# Tuning a minibinder against a resolvase, one side chain at a time

A lysine sits in a loop on the N-terminal domain of a Eubacteriales resolvase, our target. Nearby arginines add to its positive charge, and a leucine offers a hydrophobic foothold. Facing them is a helical minibinder of 69 residues.

The target sequence: MGNNRAALYCRVDGGGDCETYQRALSAQRGKLEAFARKQGLEPARYYEDAGYPGRDLTRPGLNQMLADWKEGKFDTVLVVKRTRLFRGSIWEEPKWPFPILSANKLDRIPHCGQKR

The starting binder: SMRRVLALIAEAKKSKDPQLREIAELFEEEYRDEGILDRDDIEELVEFFEYYLGDSPEFDELLEEVRNQ

Predicted complex (target, then binder):
Amino acid sequence: MGNNRAALYCRVDGGGDCETYQRALSAQRGKLEAFARKQGLEPARYYEDAGYPGRDLTRPGLNQMLADWKEGKFDTVLVVKRTRLFRGSIWEEPKWPFPILSANKLDRIPHCGQKR
Amino acid sequence: SMRRVLALIAEAKKSKDPQLREIAELFEEEYRDEGILDRDDIEELVEFFEYYLGDSPEFDELLEEVRNQ
Repeated sequence: MGNNRAALYCRVDGGGDCETYQRALSAQRGKLEAFARKQGLEPARYYEDAGYPGRDLTRPGLNQMLADWKEGKFDTVLVVKRTRLFRGSIWEEPKWPFPILSANKLDRIPHCGQKR
Repeated sequence: SMRRVLALIAEAKKSKDPQLREIAELFEEEYRDEGILDRDDIEELVEFFEYYLGDSPEFDELLEEVRNQ
């Protein structure tokens, strides 16, 4: 069976109004749909968290995505960059149960921000 | 408040360090596409620039302004 079903995850933290959040989430979504096509993946599920910082693991979109993973509803998580999924020290980041593809070239470069 | 962040990005795009230029280009692209850099993005940008700039006096004042907004 296909391993091409993608979950597109988008997040913005605070600092704007509802209209600004929706524009930013829509832009992330569009970028991820283009990235999914480039990777030969089908956007099967969409998850978003508006107004949540990246270290907040109680985010409703994130937790619904984890539940849907356990039910086998997708094969890969796409993010515009890994810090959409988590931002904090590597000691605080959960061990994710799913494969993750990032559209951001910076996620391929080692940097000390992740070690601090 | 975005004025200072964009000024930092513009200066970093002039850097001789190709990784710093690439970082600056990616943050500018994200702002162009999304219309904002949220607080997590600004913190990440400052961390990247501090790592790649080291003790670069020409950036120190601008980094401090961005960190404090």

All structures and outcomes here are computational predictions, not experimental measurements. Each step makes one change to the parent, the best design up to that point.

## Step 1: S1G

S1G, at the binder's N terminus, scores below the parent and is dropped. S1 has no steady contact with the target, yet the glycine variant cannot be placed with confidence. The contacts offer no explanation.

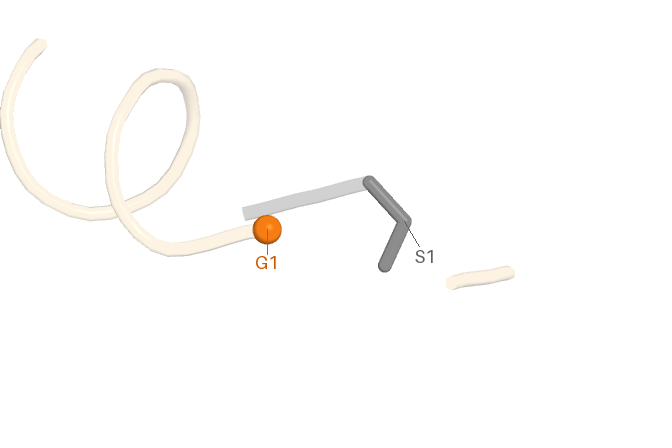
S1G, with no target residue near enough to draw; close-ups show the old side chain in gray, the new one in orange and target residues in blue. These views use one predicted model apiece and draw its polar contacts as dashes; a bond that most other predictions lack is treated as absent in the text.

## Step 2: F27L

F27L, in helix 2, is predicted to be tolerated, with no real gain. The phenylalanine only grazes the target's K81 and L106, while leucine rests against L106. Elsewhere, binder E29 gains a salt bridge to target K105, but binder D40 and E43 lose backbone hydrogen bonds to target R87. These shifts may cancel out, and F27 stays.

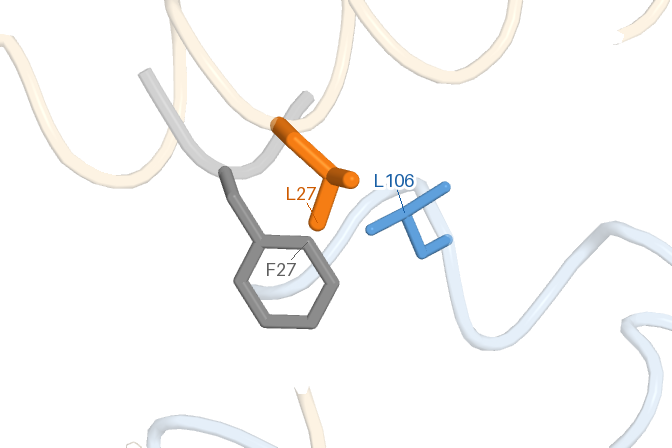
F27L beside target L106, with the old binder overlaid on the new pose.

## Step 3: I23F

Predicted binding is weaker with I23F, also in helix 2. The isoleucine lies against target L106, whereas phenylalanine leaves the binding mode uncertain. Hydrophobicity alone seems insufficient here, and I23 is kept.

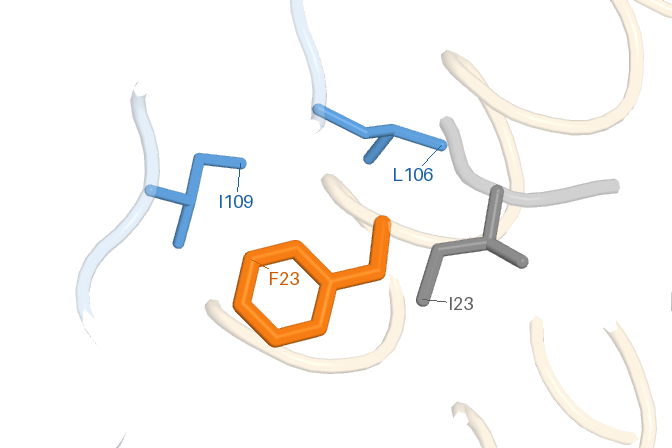
I23F with target L106 and I109.

## Step 4: E44K

E44K reverses a charge in helix 3 and scores level with the parent. The glutamate forms a salt bridge with target K81 and a hydrogen bond with T83. The lysine instead touches target L106 and pairs with D107, but the binder sits in a different pose, so the tie says little about lysine in the original arrangement. The change is not adopted.

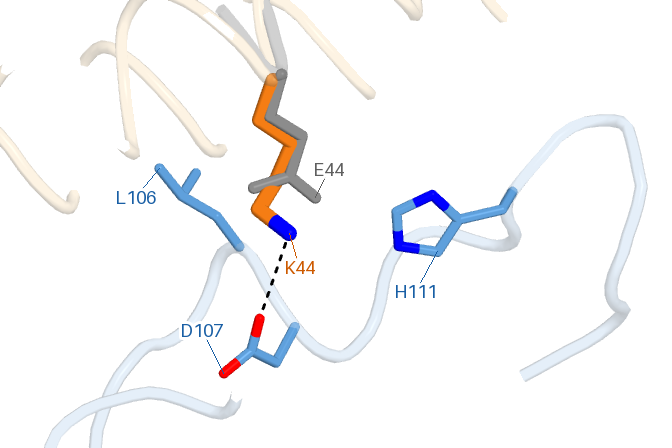
E44K with target L106, D107 and H111, the old binder overlaid on the new pose.

## Step 5: I36S

I36S, in the loop between helices 2 and 3, is predicted to be very damaging. Isoleucine covers the target's T20 and A24, and with serine no reliable pose emerges. A small polar group probably cannot replace that nonpolar contact, so I36 remains.

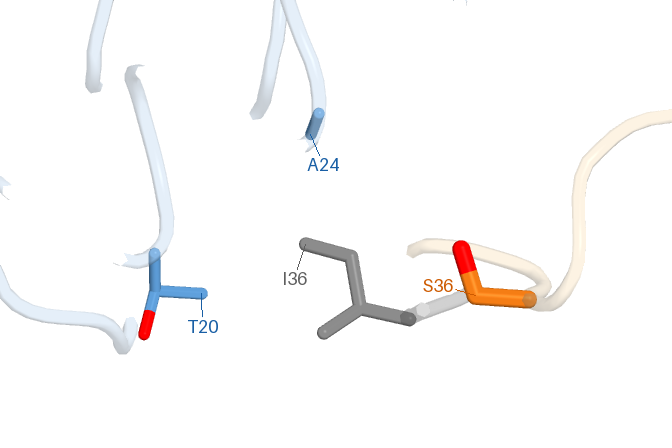
I36S with target T20 and A24.

## Step 6: D40T

The calculation strongly disfavors D40T, near the start of helix 3. The aspartate lies close to the target's like-charged D13, but it also forms a salt bridge with R11, a hydrogen bond to the backbone of G54 and a contact with R87. The threonine variant has no dependable placement. Losing the carboxylate likely costs far more than easing any repulsion saves, and D40 stays.

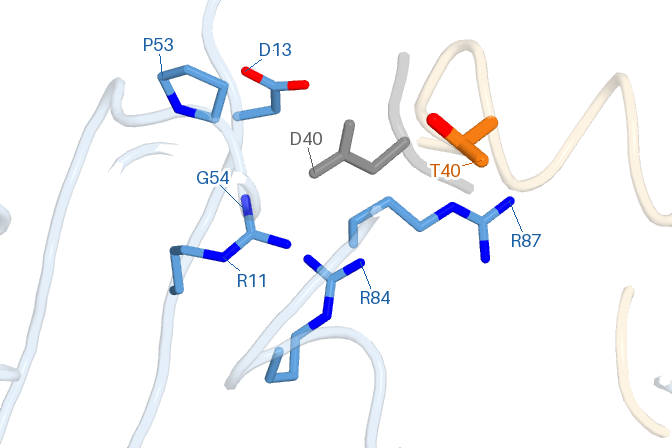
D40T among target R11, D13, P53, G54, R84 and R87.

## Step 7: E30I

E30I, in helix 2, is predicted to strengthen binding. It trades a salt bridge to target K81 for packing against the same residue, and binder I36 picks up a contact with target G15. Lysine has a long hydrocarbon stem that can suit a nonpolar neighbor. With binder D41 and E44 available to balance its charge, the glutamate may have been redundant. This design becomes the parent.

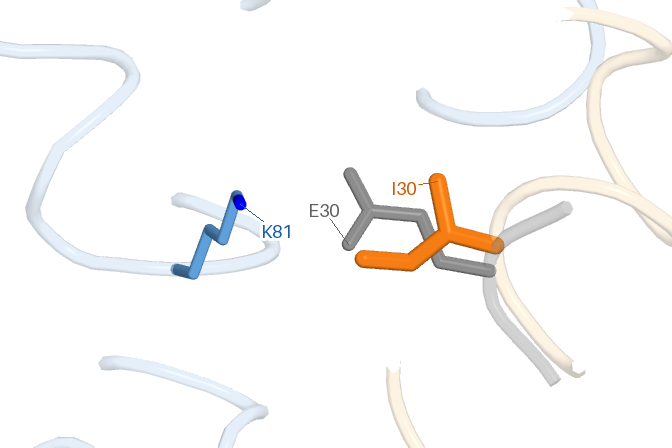
E30I next to target K81.

## Step 8: D41E

D41E, in helix 3, scores far below the new parent and is discarded. The aspartate bridges the target's K81 and R84, while glutamate yields no trustworthy pose. The charge is unchanged, which suggests that one extra methylene puts the carboxylate in the wrong place.

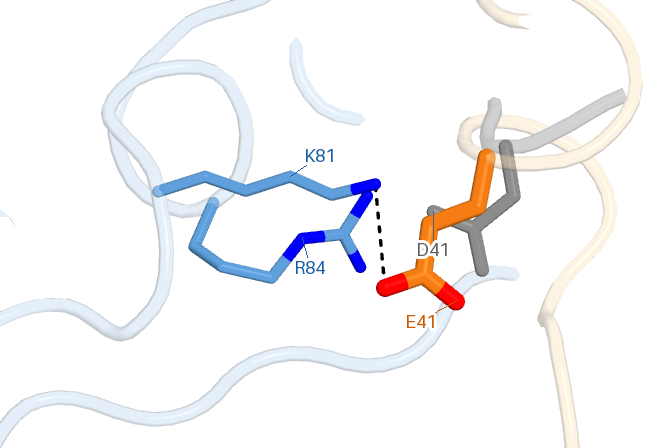
D41E with target K81 and R84.

## Step 9: I23L

Predicted binding is much weaker with I23L. In this parent I23 only brushes target L106, so the contacts hardly explain why the leucine variant lacks a convincing pose. Together with I23F, the result may reflect a need for isoleucine's branched shape, possibly within the binder's own fold. I23 is retained.

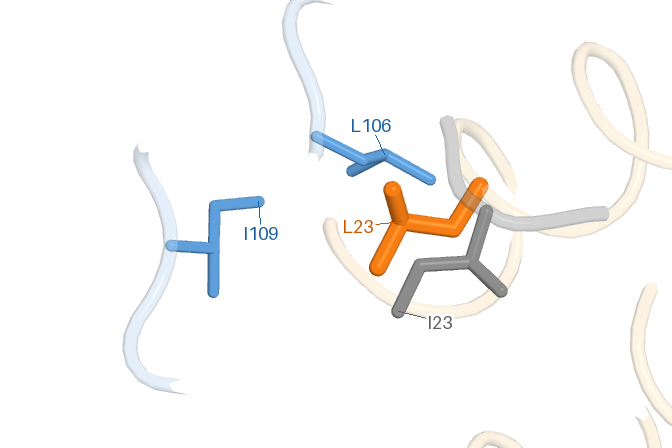
I23L with target L106 and I109, the variant overlaid on the parent's pose.

## Step 10: E34H

E34H, at the end of helix 2, is disfavored by the calculation and set aside. Both side chains lie against the target's A24 and Q28, so the contacts do not account for the drop. Losing a negative charge near a basic surface is one possible cause.

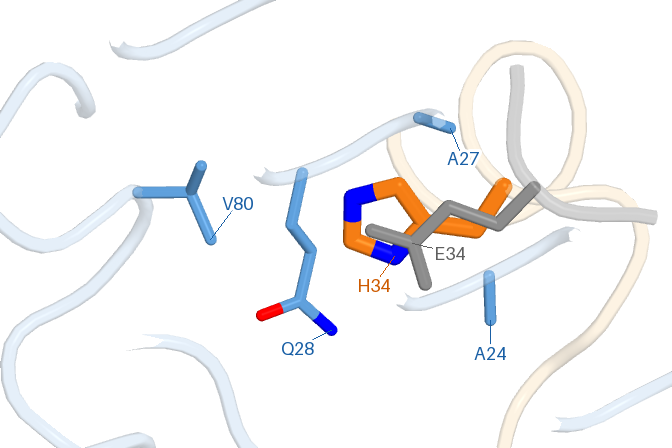
E34H with target A24, A27, Q28 and V80.

## Step 11: E47A

E47A, in helix 3, leaves predicted binding about the same. The salt bridge to target R87 goes, and alanine makes only a glancing contact with target G113. Binder D40 also no longer sits close to the like charge of target D13, which might compensate. The bridge looks dispensable, but with no gain, the parent keeps E47.

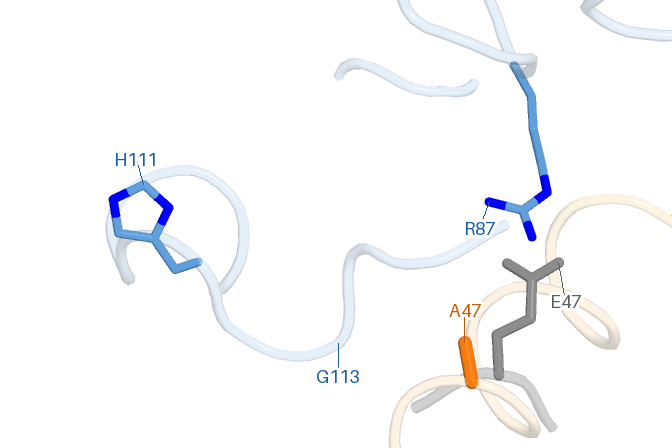
E47A with target R87, H111 and G113.

## Step 12: E34K

E34K is predicted to weaken binding severely. Where glutamate rests on target A24 and Q28, lysine leaves the complex without a credible pose. A positive charge may be unwelcome so near the target's arginines, and the change is rejected.

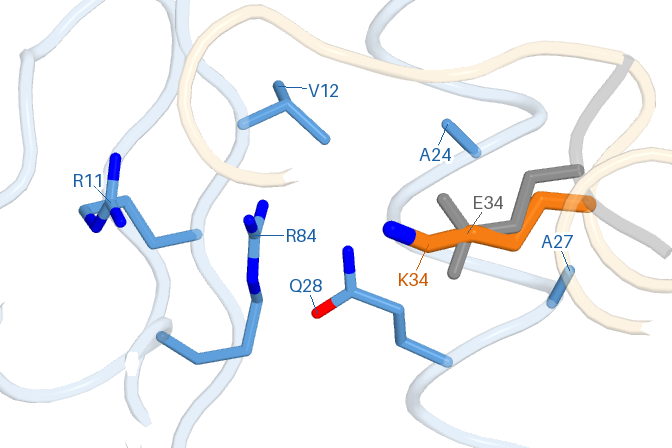
E34K with target R11, V12, A24, A27, Q28 and R84, the variant overlaid on the parent's pose.

## Step 13: E34D

E34D also scores far below the parent. Aspartate keeps the charge, yet the variant cannot be positioned reliably, perhaps because the shorter side chain covers target A24 and Q28 poorly. The substitutions at this position suggest that both reach and negative charge matter. E34 stays.

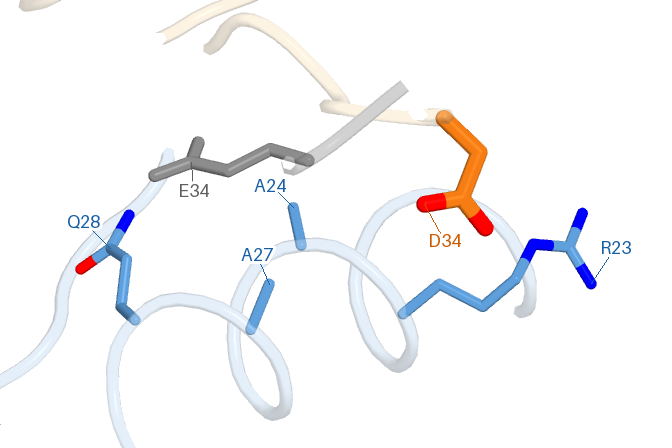
E34D with target R23, A24, A27 and Q28, the variant overlaid on the parent's pose.

## Step 14: L26V

L26V, in helix 2, is predicted to be advantageous. Leucine contacts target L106, while the smaller valine meets N104. Binder I30 gains a contact with target V80, and binder D40 a salt bridge to target R87, although binder D38 loses its bridge to target R84. Less bulk may let the helices settle more comfortably against the target. L26V joins E30I in the parent.

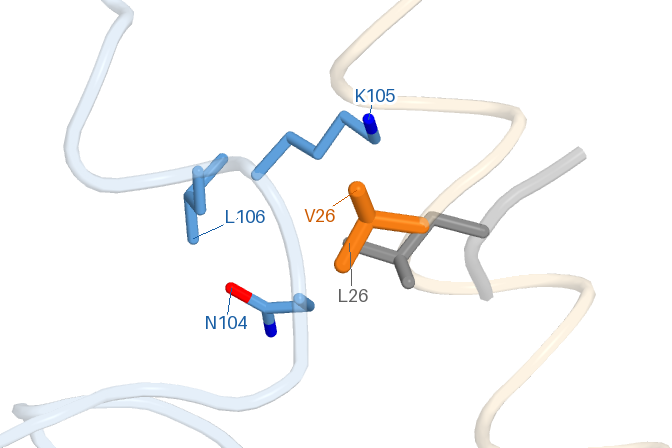
L26V with target N104, K105 and L106.

## Step 15: F48R

The calculation favors F48R, in helix 3. Phenylalanine lies against the target's I90 and L106. Arginine keeps the L106 contact, adds one with H111 and forms hydrogen bonds to the backbone of L106 and I109. It plausibly suits this spot because its stem can pack while its tip donates to backbone carbonyls, which phenylalanine cannot do. The change is carried forward.

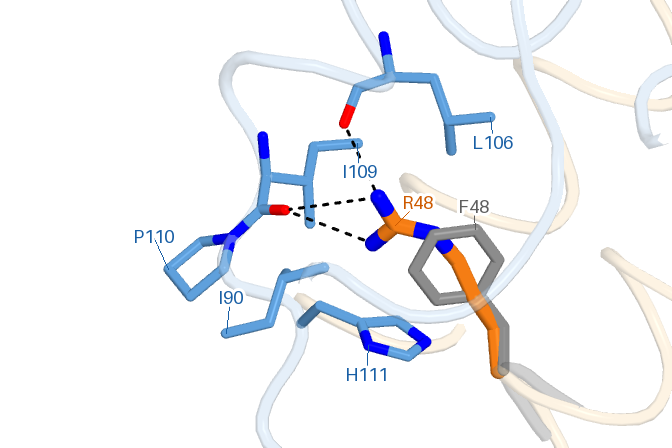
F48R with target I90, L106, I109, P110 and H111.

## Step 16: E44K

On this parent, E44K is predicted to be highly damaging and is dropped. E44 pairs with target K81 and both touches and hydrogen-bonds to T83, while the lysine variant finds no well-defined pose. The same change tied in step 4, but in another pose, which may be unavailable after the intervening changes. Neither result supports lysine in the original arrangement.

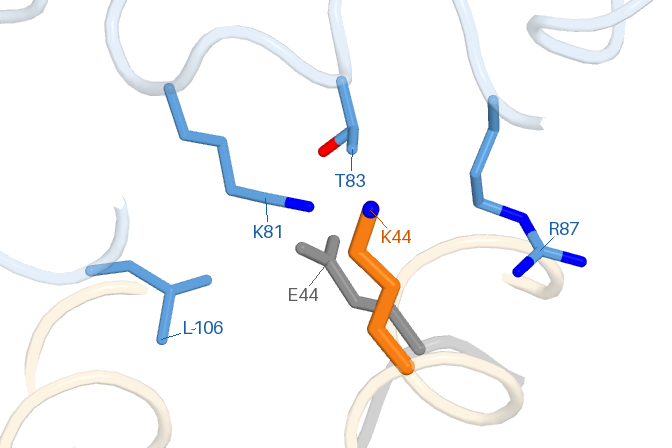
E44K with target K81, T83, R87 and L106, the variant overlaid on the parent's pose.

## Step 17: E44Y

E44Y makes predicted binding much weaker, so E44 is kept. Tyrosine lies against target T83 and L106, but the K81 salt bridge and the T83 hydrogen bond disappear, and binder R48 no longer packs against target L106. The new nonpolar contact apparently cannot make up for those losses.

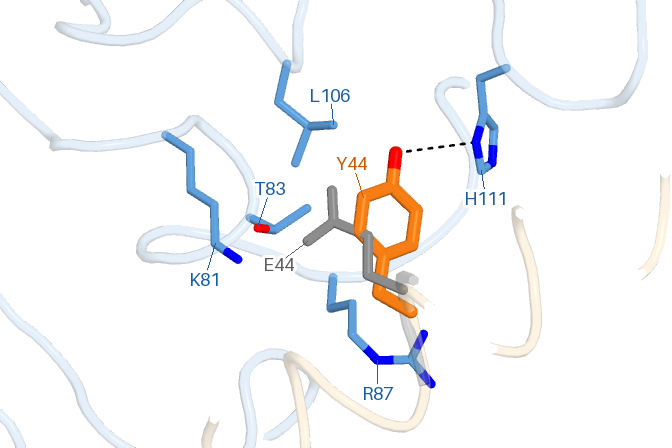
E44Y with target K81, T83, R87, L106 and H111.

## The resulting design

The best design combines L26V, E30I and F48R. It scores far above the starting binder, and its interface is predicted with confidence.

Its sequence: SMRRVLALIAEAKKSKDPQLREIAEVFEEIYRDEGILDRDDIEELVERFEYYLGDSPEFDELLEEVRNQ

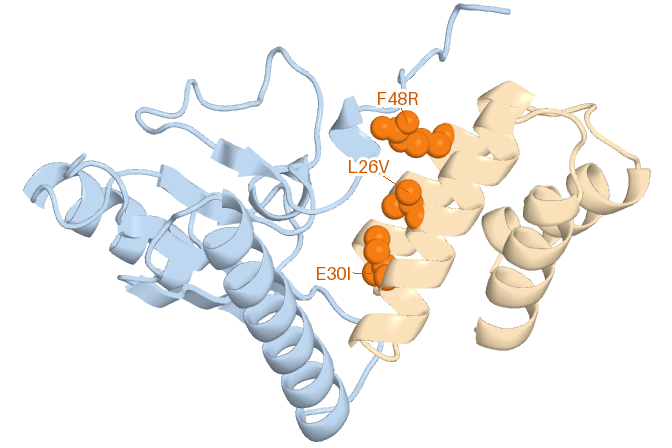
The final complex, with the target in pale blue, the binder in pale orange and the side chains that differ from the start as orange spheres.

## What this target wants

The predictions favor an acidic center on the binder: D40 facing the target's R11 and R87, D41 between its K81 and R84, and E44 meeting its K81 and T83. Binder E34 lies on target A24 and Q28, and also reaches R84 in the final model. Length appears to matter along with charge, with aspartate preferred at 41 and glutamate at 34. The binder's more peripheral E47 looks optional.

Around that center, the predictions favor nonpolar side chains of particular shapes. In the final model, binder I36 covers target T20, I30 lies against target K81, V26 touches target L106, and I23 meets target I109. Binder position 27 accepts phenylalanine or leucine, and position 48 prefers an arginine that can bond to the target backbone at L106 and I109.

The calculations argue against removing the acid at binder positions 34, 40 or 44 in this pose, swapping aspartate and glutamate at 34 or 41, putting a small polar residue at 36, and assuming that another hydrophobic residue can stand in for I23.